# Designing a minibinder against a Dyadobacter DUF1735 domain-containing protein

Target sequence: MKKLSRSLTTMLMVLVALSLSCTDHDIPEKIALKTLPIFSNPNQLKCSIVFALDVVRTGELPVKEYGAVYSANFDGHSPLTPTPTIETNLKVVFDLPASTGYKEEIGPQLCTNNIYYRAYAILIDDSVIYGDILHFRVD

Starting binder sequence: NEYFELFRKVQQMLKSKMSPREIVKEALKMLREVVKRKGKIPSEQIKNVFIQIIIQTLRKKFGISRKEAKRLIKKLSQ

This is the structural model for those sequences.
Amino acid sequence: MKKLSRSLTTMLMVLVALSLSCTDHDIPEKIALKTLPIFSNPNQLKCSIVFALDVVRTGELPVKEYGAVYSANFDGHSPLTPTPTIETNLKVVFDLPASTGYKEEIGPQLCTNNIYYRAYAILIDDSVIYGDILHFRVD
Amino acid sequence: NEYFELFRKVQQMLKSKMSPREIVKEALKMLREVVKRKGKIPSEQIKNVFIQIIIQTLRKKFGISRKEAKRLIKKLSQ
Repeated sequence: MKKLSRSLTTMLMVLVALSLSCTDHDIPEKIALKTLPIFSNPNQLKCSIVFALDVVRTGELPVKEYGAVYSANFDGHSPLTPTPTIETNLKVVFDLPASTGYKEEIGPQLCTNNIYYRAYAILIDDSVIYGDILHFRVD
Repeated sequence: NEYFELFRKVQQMLKSKMSPREIVKEALKMLREVVKRKGKIPSEQIKNVFIQIIIQTLRKKFGISRKEAKRLIKKLSQ
């Protein structure tokens, strides 16, 4: 009776301690990105596209790379993918650190009338975070 | 499509242990192989994108300026 009661109490305290040790910080927060509309700067380079994004929060996991990934119609025929990924599509790498705030980077000279794009980040654990997809088209 | 794969391969050199010269030499070699298989010279837009991808890779990996990266590409394209 005493030994069983103490064992039950100890097991209950361990279960409660395990439950209390599971806080919101058990899973590190990841960077949050907002894809912003691209814009053209014709005064600098012909067909120059500037990619923009907002780092909404940096998160707890370190970012080892971030930028914009895109699928664009090149000179000639190229199939567009509406969901660009860093595994299969081209990217523009932004300067570290991925601090909070507005960021932009000049992409390649790309005379395109149809482009899908989104922000991305690659974290230290190799997981990938994407912002929302935006689509720019000139009719 | 072979140009997209070429561009992606050059971008992957960001994570490599290659030197600036090795990156430029390998990228140019791969471009020549694609041109040989296709039997035609790439469009001006494809050439410009390719050069700018090399430049960005060198800038992000080594901190080399755009001007220095362009000089290296020009030197090794001879």

All structures and binding effects described here are computed predictions, not measurements.

## The N-terminus and helix 1

Problem: The binder's first residue, N1, has no steady contact with the target. What does N1Y do?

Solution: The mutation is predicted to be neutral and is not kept. Y1 rests against target P79, but a contact from a loose chain end probably adds little.

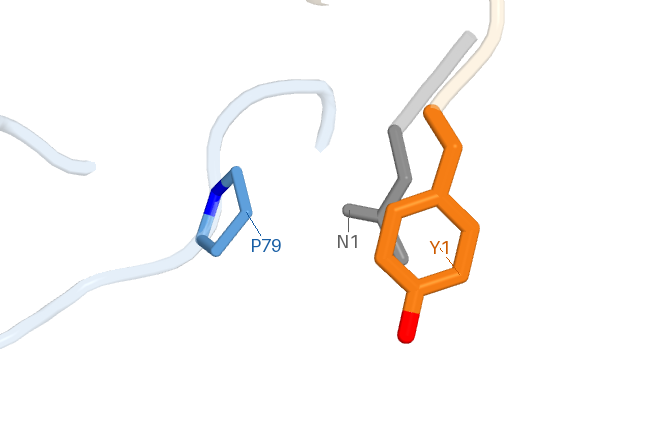
N1Y near target P79, with the old side chain in gray, the new one in orange and target residues in blue. Throughout, dashed lines are the polar contacts of just the one model drawn; only those that persist from model to model count as bonds in the text.

Problem: Q11, in binder helix 1, lies against target K91 and hydrogen-bonds to its backbone. How does Q11R fare?

Solution: The modelled interface deteriorates, and the mutant cannot be placed reliably on the target. Arginine may be too long for the backbone bond, and it brings positive charge toward a lysine.

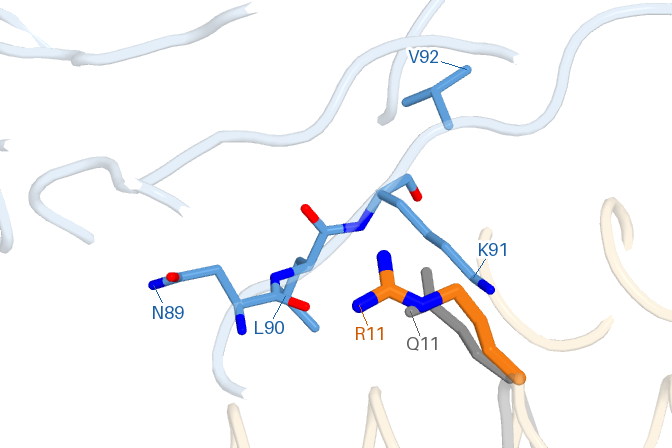
Q11R laid onto the earlier pose, with target N89, L90, K91 and V92.

## The binding faces of helices 1 and 3

Problem: In binder helix 3, Q45 contacts target F74 and D75, V49 grazes target F74 and P108 to L110, and R59 forms a salt bridge with target E105. What follows from Q45R/V49W/R59H?

Solution: The set is predicted to be strongly deleterious, with no dependable binding arrangement. Tryptophan could crowd the interface and histidine probably gives up the salt bridge, but the effects cannot be separated.

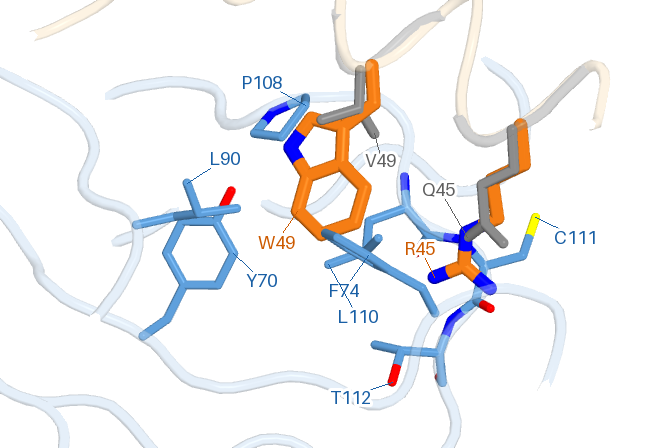
Q45R and V49W laid onto the earlier pose, near target F74, P108 and L110.

Problem: Binder F7 leans on target L90, Q11 bonds to the target K91 backbone, and Q56 in helix 3 brushes target K91 to V93 and E105. How does F7W/Q11D/Q56D compare with the starting design?

Solution: The modelled interface deteriorates sharply, and the binder's position becomes uncertain. A larger ring might not fit, and short, charged aspartates may be poor partners for backbone carbonyls. No single mutation can be blamed.

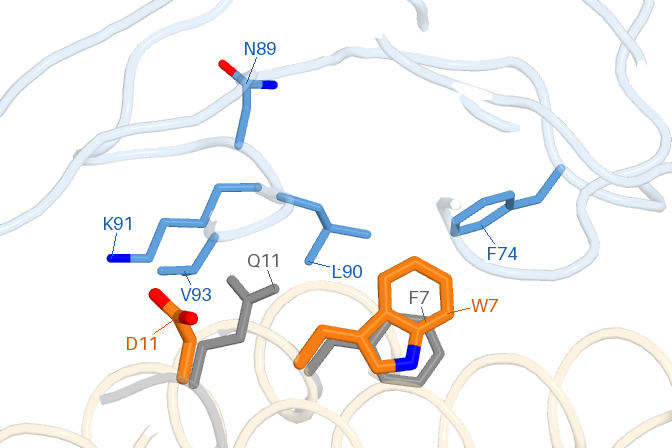
F7W and Q11D laid onto the earlier pose, near target F74, L90 and K91.

Problem: F4, early in binder helix 1, touches target F74, S78 and L90. What is the effect of F4L?

Solution: The modelled interface improves, making this mutant the best design so far. L4 retains only the L90 contact, while binder Q56 gains a hydrogen bond to the target I106 backbone. The smaller hydrophobic side chain may let the helices settle more favorably.

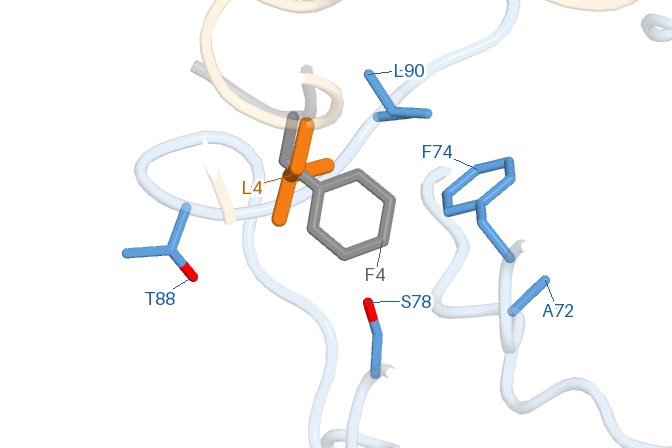
F4L with target F74, S78, T88 and L90.

Problem: Binder Q11 now touches target L90 and bonds to the K91 backbone, while Q56 bonds to the target I106 backbone. K60 in helix 3 contacts target V93, bonds to its backbone and pairs with target D95 and E105. What does Q11D/Q56F/K60R do?

Solution: A strongly deleterious effect is predicted, and no trustworthy pose emerges. Phenylalanine has no side-chain hydrogen bond to offer and aspartate shortens the reach at 11, though each mutation's share is unknown.

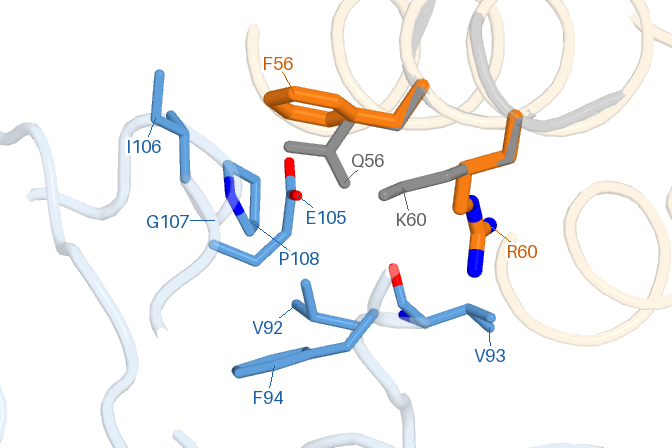
K60R and Q56F laid onto the earlier pose, near target V93, E105 and I106.

Problem: Binder Q11 meets target L90 and K91. K15, further along helix 1, pairs with target E65 but sits near the like-charged target K91, and R66 in helix 4 skims target I106. How does Q11R/K15Y/R66F perform?

Solution: The modelled interface deteriorates greatly, leaving the docking unresolved. Q11R was already unfavorable alone, and removing the K15 charge may add to the cost.

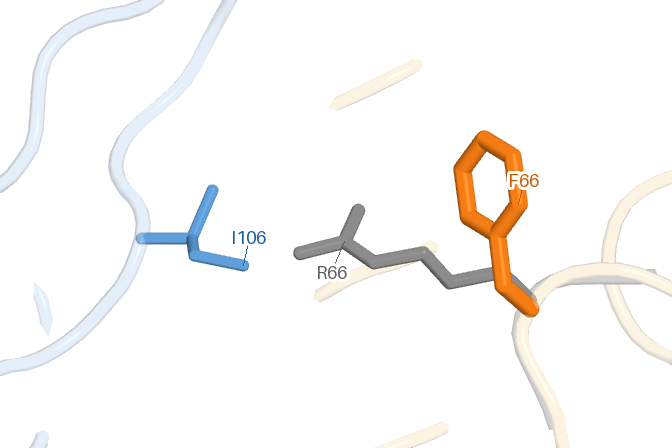
R66F laid onto the earlier pose, beside target I106.

Problem: Binder F7 rests on target F74 and L90, K15 pairs with target E65, and I53 in helix 3 lightly touches target L90. What comes of F7L/K15D/I53R?

Solution: This combination is predicted to be highly deleterious, and the model finds no convincing placement. Plausible causes include lost aromatic packing, an acid facing E65, and a charge pushed toward hydrophobic L90.

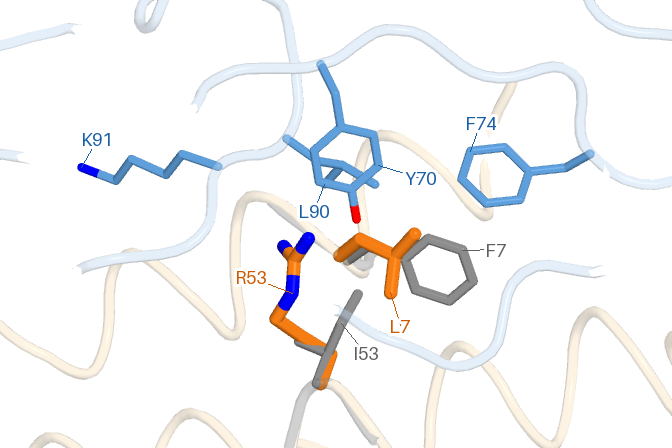
F7L and I53R laid onto the earlier pose, near target Y70, F74 and L90.

Problem: Binder Q11 contacts target L90 and bonds to the backbone of positively charged target K91. What happens with Q11E?

Solution: The modelled interface deteriorates. E11 hardly reaches K91, and the binder shifts. Binder Q45 and N48 gain contacts, but Q56 and K60 lose their bonds to the target backbone, and K60 its salt bridge to target D95. Since both arginine and glutamate do worse at 11, the site seems to favor glutamine's neutral, hydrogen-donating amide over either charge.

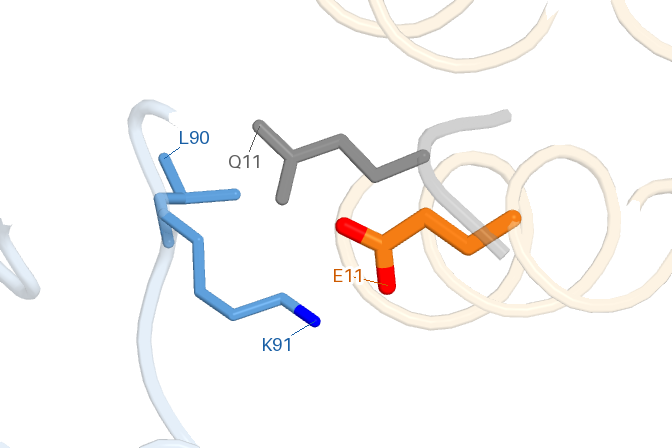
Q11E with target L90 and K91.

## The target loops around S78 and T88

Problem: In the best design so far, binder N1 hydrogen-bonds to target S78. R8 in helix 1 lies on target T88 and bonds to the E87 backbone, while L31 in helix 2 makes no steady target contact. What does N1S/R8K/L31F do?

Solution: The set is predicted to be beneficial, and all three mutations join F4L in the best design so far. K8 keeps T88 and bonds to the backbone of target I86, E87 and N89, while S1 and F31 have no lasting target contact. Binder Q45 also gains contacts with target F74 and D75. Lysine may suit the loop's carbonyls, but the credit belongs to the set as a whole.

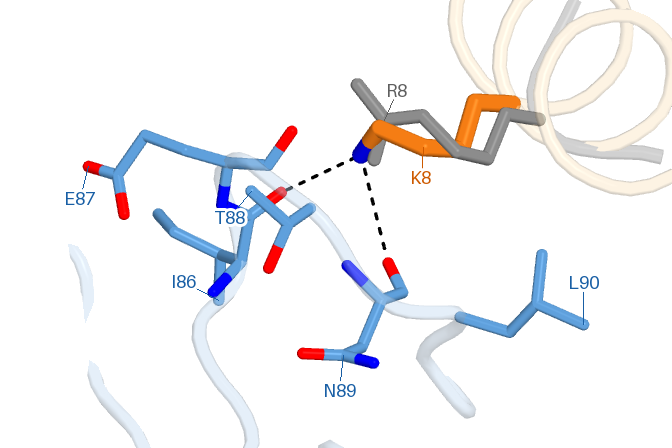
R8K with the target stretch from I86 to L90.

## Helix 3 and the target's strands and loops

Problem: Binder V49 sits against target F74. How does V49E fare?

Solution: The modelled interface deteriorates severely, with no credible pose. A carboxylate in these largely hydrophobic surroundings would probably shed water without finding a compensating partner.

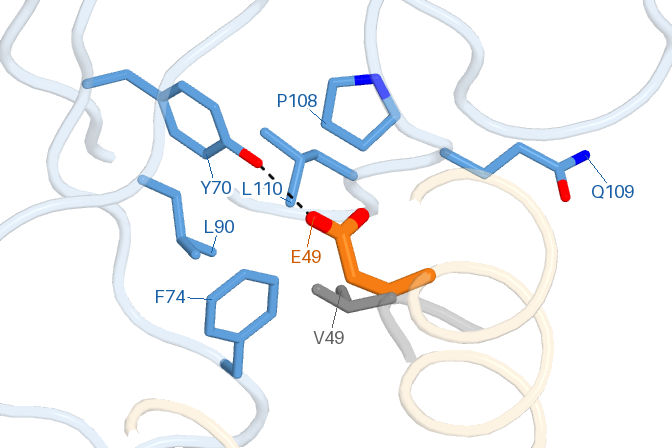
V49E with target F74, L90, P108 and L110.

Problem: Binder K60 touches target V93, bonds to its backbone and forms salt bridges with target D95 and E105. What is the result of K60Y?

Solution: The mutation is predicted to be deleterious. Y60 keeps only the packing against V93, and binder Q45 loses target F74. A neutral ring apparently cannot replace lysine's charged, hydrogen-bonding tip beside these acids.

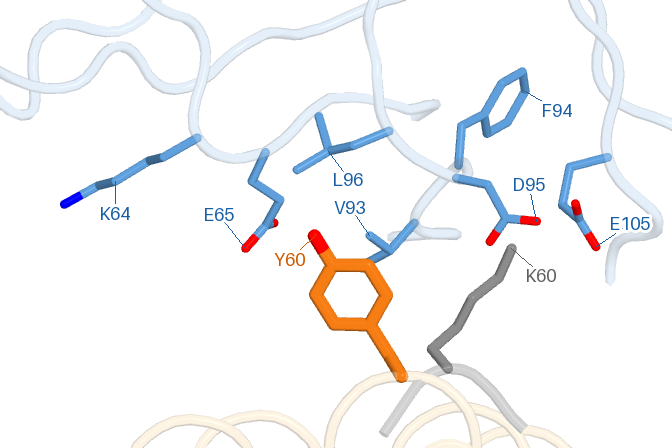
K60Y with target V93, D95 and E105.

Problem: Binder V49 contacts target F74 through its branched side chain. What does V49A change?

Solution: The modelled interface deteriorates markedly. A49 still touches F74 and binder F7 gains contact with it, but Q45 loses it, and binder K8 loses its bonds to target I86 and N89. The contacts explain the size of the loss poorly. Together with V49E, the result suggests that valine supplies useful nonpolar bulk.

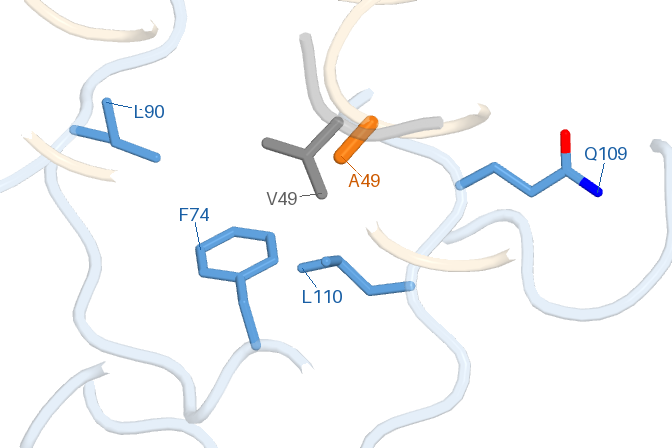
V49A with target F74, L90, Q109 and L110.

Problem: Q52, in the middle of binder helix 3, rests on target P108. How does Q52F compare?

Solution: It is predicted to be strongly beneficial and is carried into the best design so far. F52 spans target V92, G107 and P108. Binder Q11 gains contacts with target N89 and K91, and Q45 with target C111, although K8 and Q45 give up some backbone bonds. Glycine has no side chain, so it probably leaves room for a flat ring between the valine and proline.

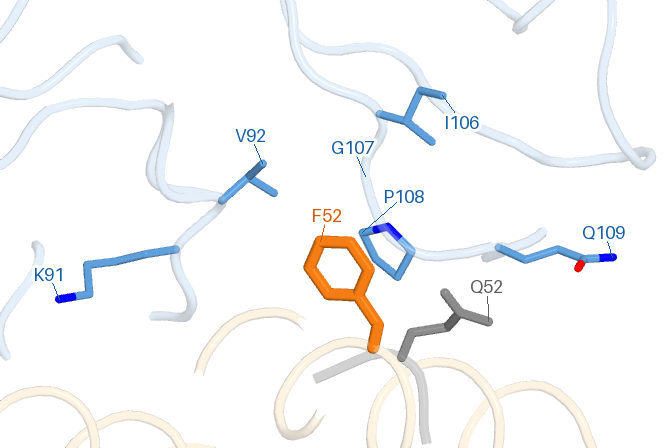
Q52F with target V92, G107 and P108.

Problem: Binder Q45 now lies against target L110 and C111 and bonds to the C111 backbone. What does Q45L do?

Solution: The modelled interface deteriorates. L45 touches target F74 and L110 but loses C111, and binder N48 loses its bond to the target Q109 backbone. Hydrophobic contact seemingly cannot make up for the hydrogen bonds along this loop.

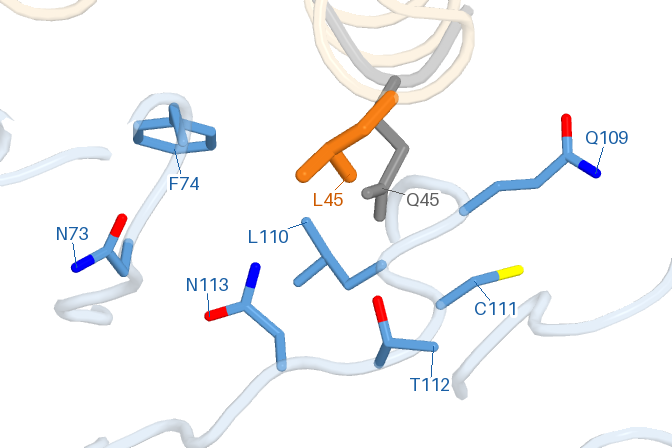
Q45L with target F74, Q109, L110 and C111.

Problem: Binder F52 covers target V92, G107 and P108. What is the effect of F52I?

Solution: The prediction is strongly deleterious. I52 reaches only P108. Binder Q56 and K60 gain polar contacts, but Q11 loses its bond to target N89, Q45 its packing with target C111, and N48 its bond to target Q109. Isoleucine is probably too short and branched to cover the same surface.

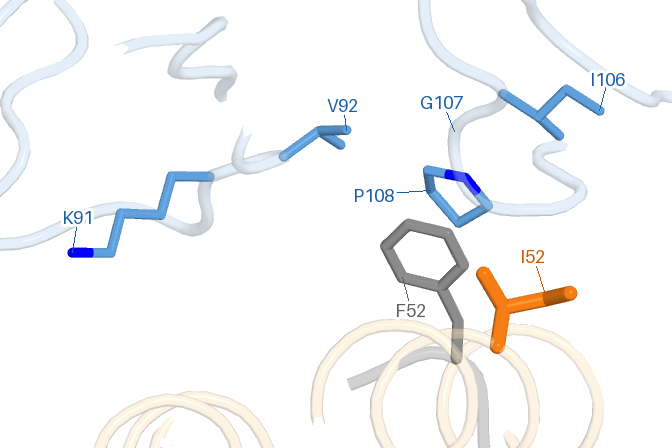
F52I with target V92, G107 and P108.

Problem: Binder Q56 lies on target V92 and V93 and hydrogen-bonds to the backbone of target K91 and V93. How does Q56E perform?

Solution: The modelled interface deteriorates. E56 loses those contacts and sits near the like-charged target E105. Binder K8 and F52 gain contacts, but Q11 loses much of its hold on the target. An amide can both donate and accept hydrogen bonds along a strand edge, whereas a carboxylate only accepts, which likely compounds the repulsion.

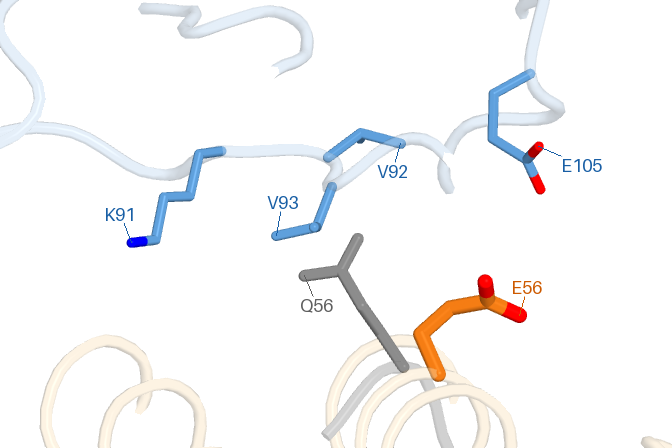
Q56E with target K91, V92, V93 and E105.

Problem: The ring of binder F52 stretches from target V92 across G107 to P108. What happens with F52L?

Solution: This mutant is predicted to be strongly deleterious. L52 keeps G107 and P108 but misses V92. Binder R59 gains a salt bridge with target D95, while Q11, N48 and Q56 each lose hydrogen bonding to the target backbone. Leucine and isoleucine both fall short of V92, suggesting that the ring's reach and flatness matter beyond hydrophobicity.

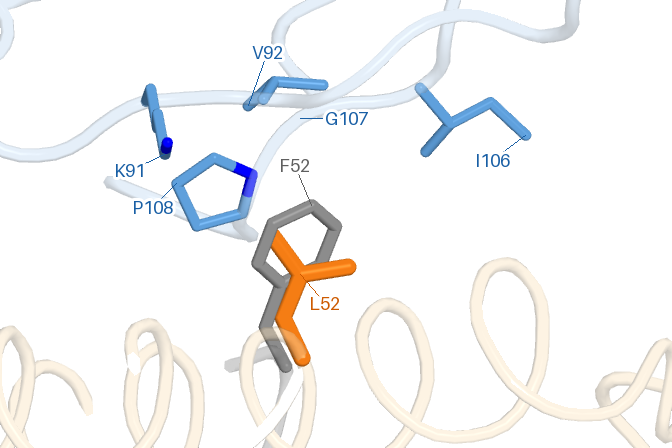
F52L with target V92, G107 and P108.

## Helix 1 beside T88

Problem: In the best design so far, binder K8 simply rests on target T88. What does the reversion K8R do?

Solution: The change is predicted to be neutral, so lysine stays. R8 keeps T88 and adds a bond to the target E87 backbone. Either long, basic side chain appears to serve here, which cautions against crediting R8K alone for the earlier gain.

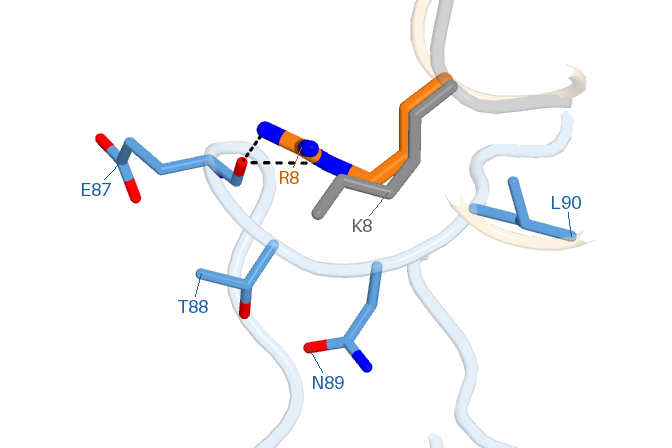
K8R with target E87, T88, N89 and L90.

## What the target favors

The best design overall carries N1S/F4L/R8K/L31F/Q52F. Its modelled interface is greatly improved over the start and is predicted with confidence.

Final binder sequence: SEYLELFKKVQQMLKSKMSPREIVKEALKMFREVVKRKGKIPSEQIKNVFIFIIIQTLRKKFGISRKEAKRLIKKLSQ

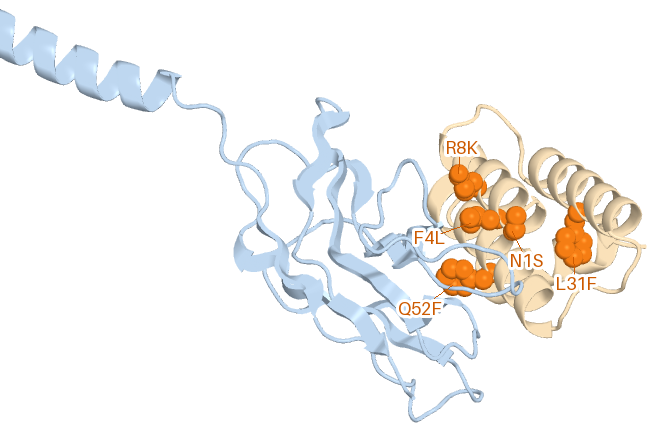
The final complex, with the target in pale blue, the binder in pale orange and the side chains that differ from the start as orange spheres.

The predictions favor a hydrophobic center framed by hydrogen bonds to the target backbone. Binder position 52 does best with phenylalanine across target V92, G107 and P108. Binder L4, F7, I46 and I53 cover the patch formed by target F74 and L90, with leucine preferred to phenylalanine at 4. Valine is favored at 49, even though it is not among the final model's main contacts.

Around this center, the models favor neutral amides. Binder Q11 and Q56 bond to the target backbone between N89 and V93, while Q45 and N48 bond to target C111 and Q109. Positive charge suits the acidic edge, where binder R59 meets target E105 and K60 meets target D95. Binder position 8 accepts lysine or arginine.

The predictions argue against either charge at binder position 11, an acid at 49 or 56, alanine at 49, leucine at 45, tyrosine at 60, and leucine or isoleucine at 52.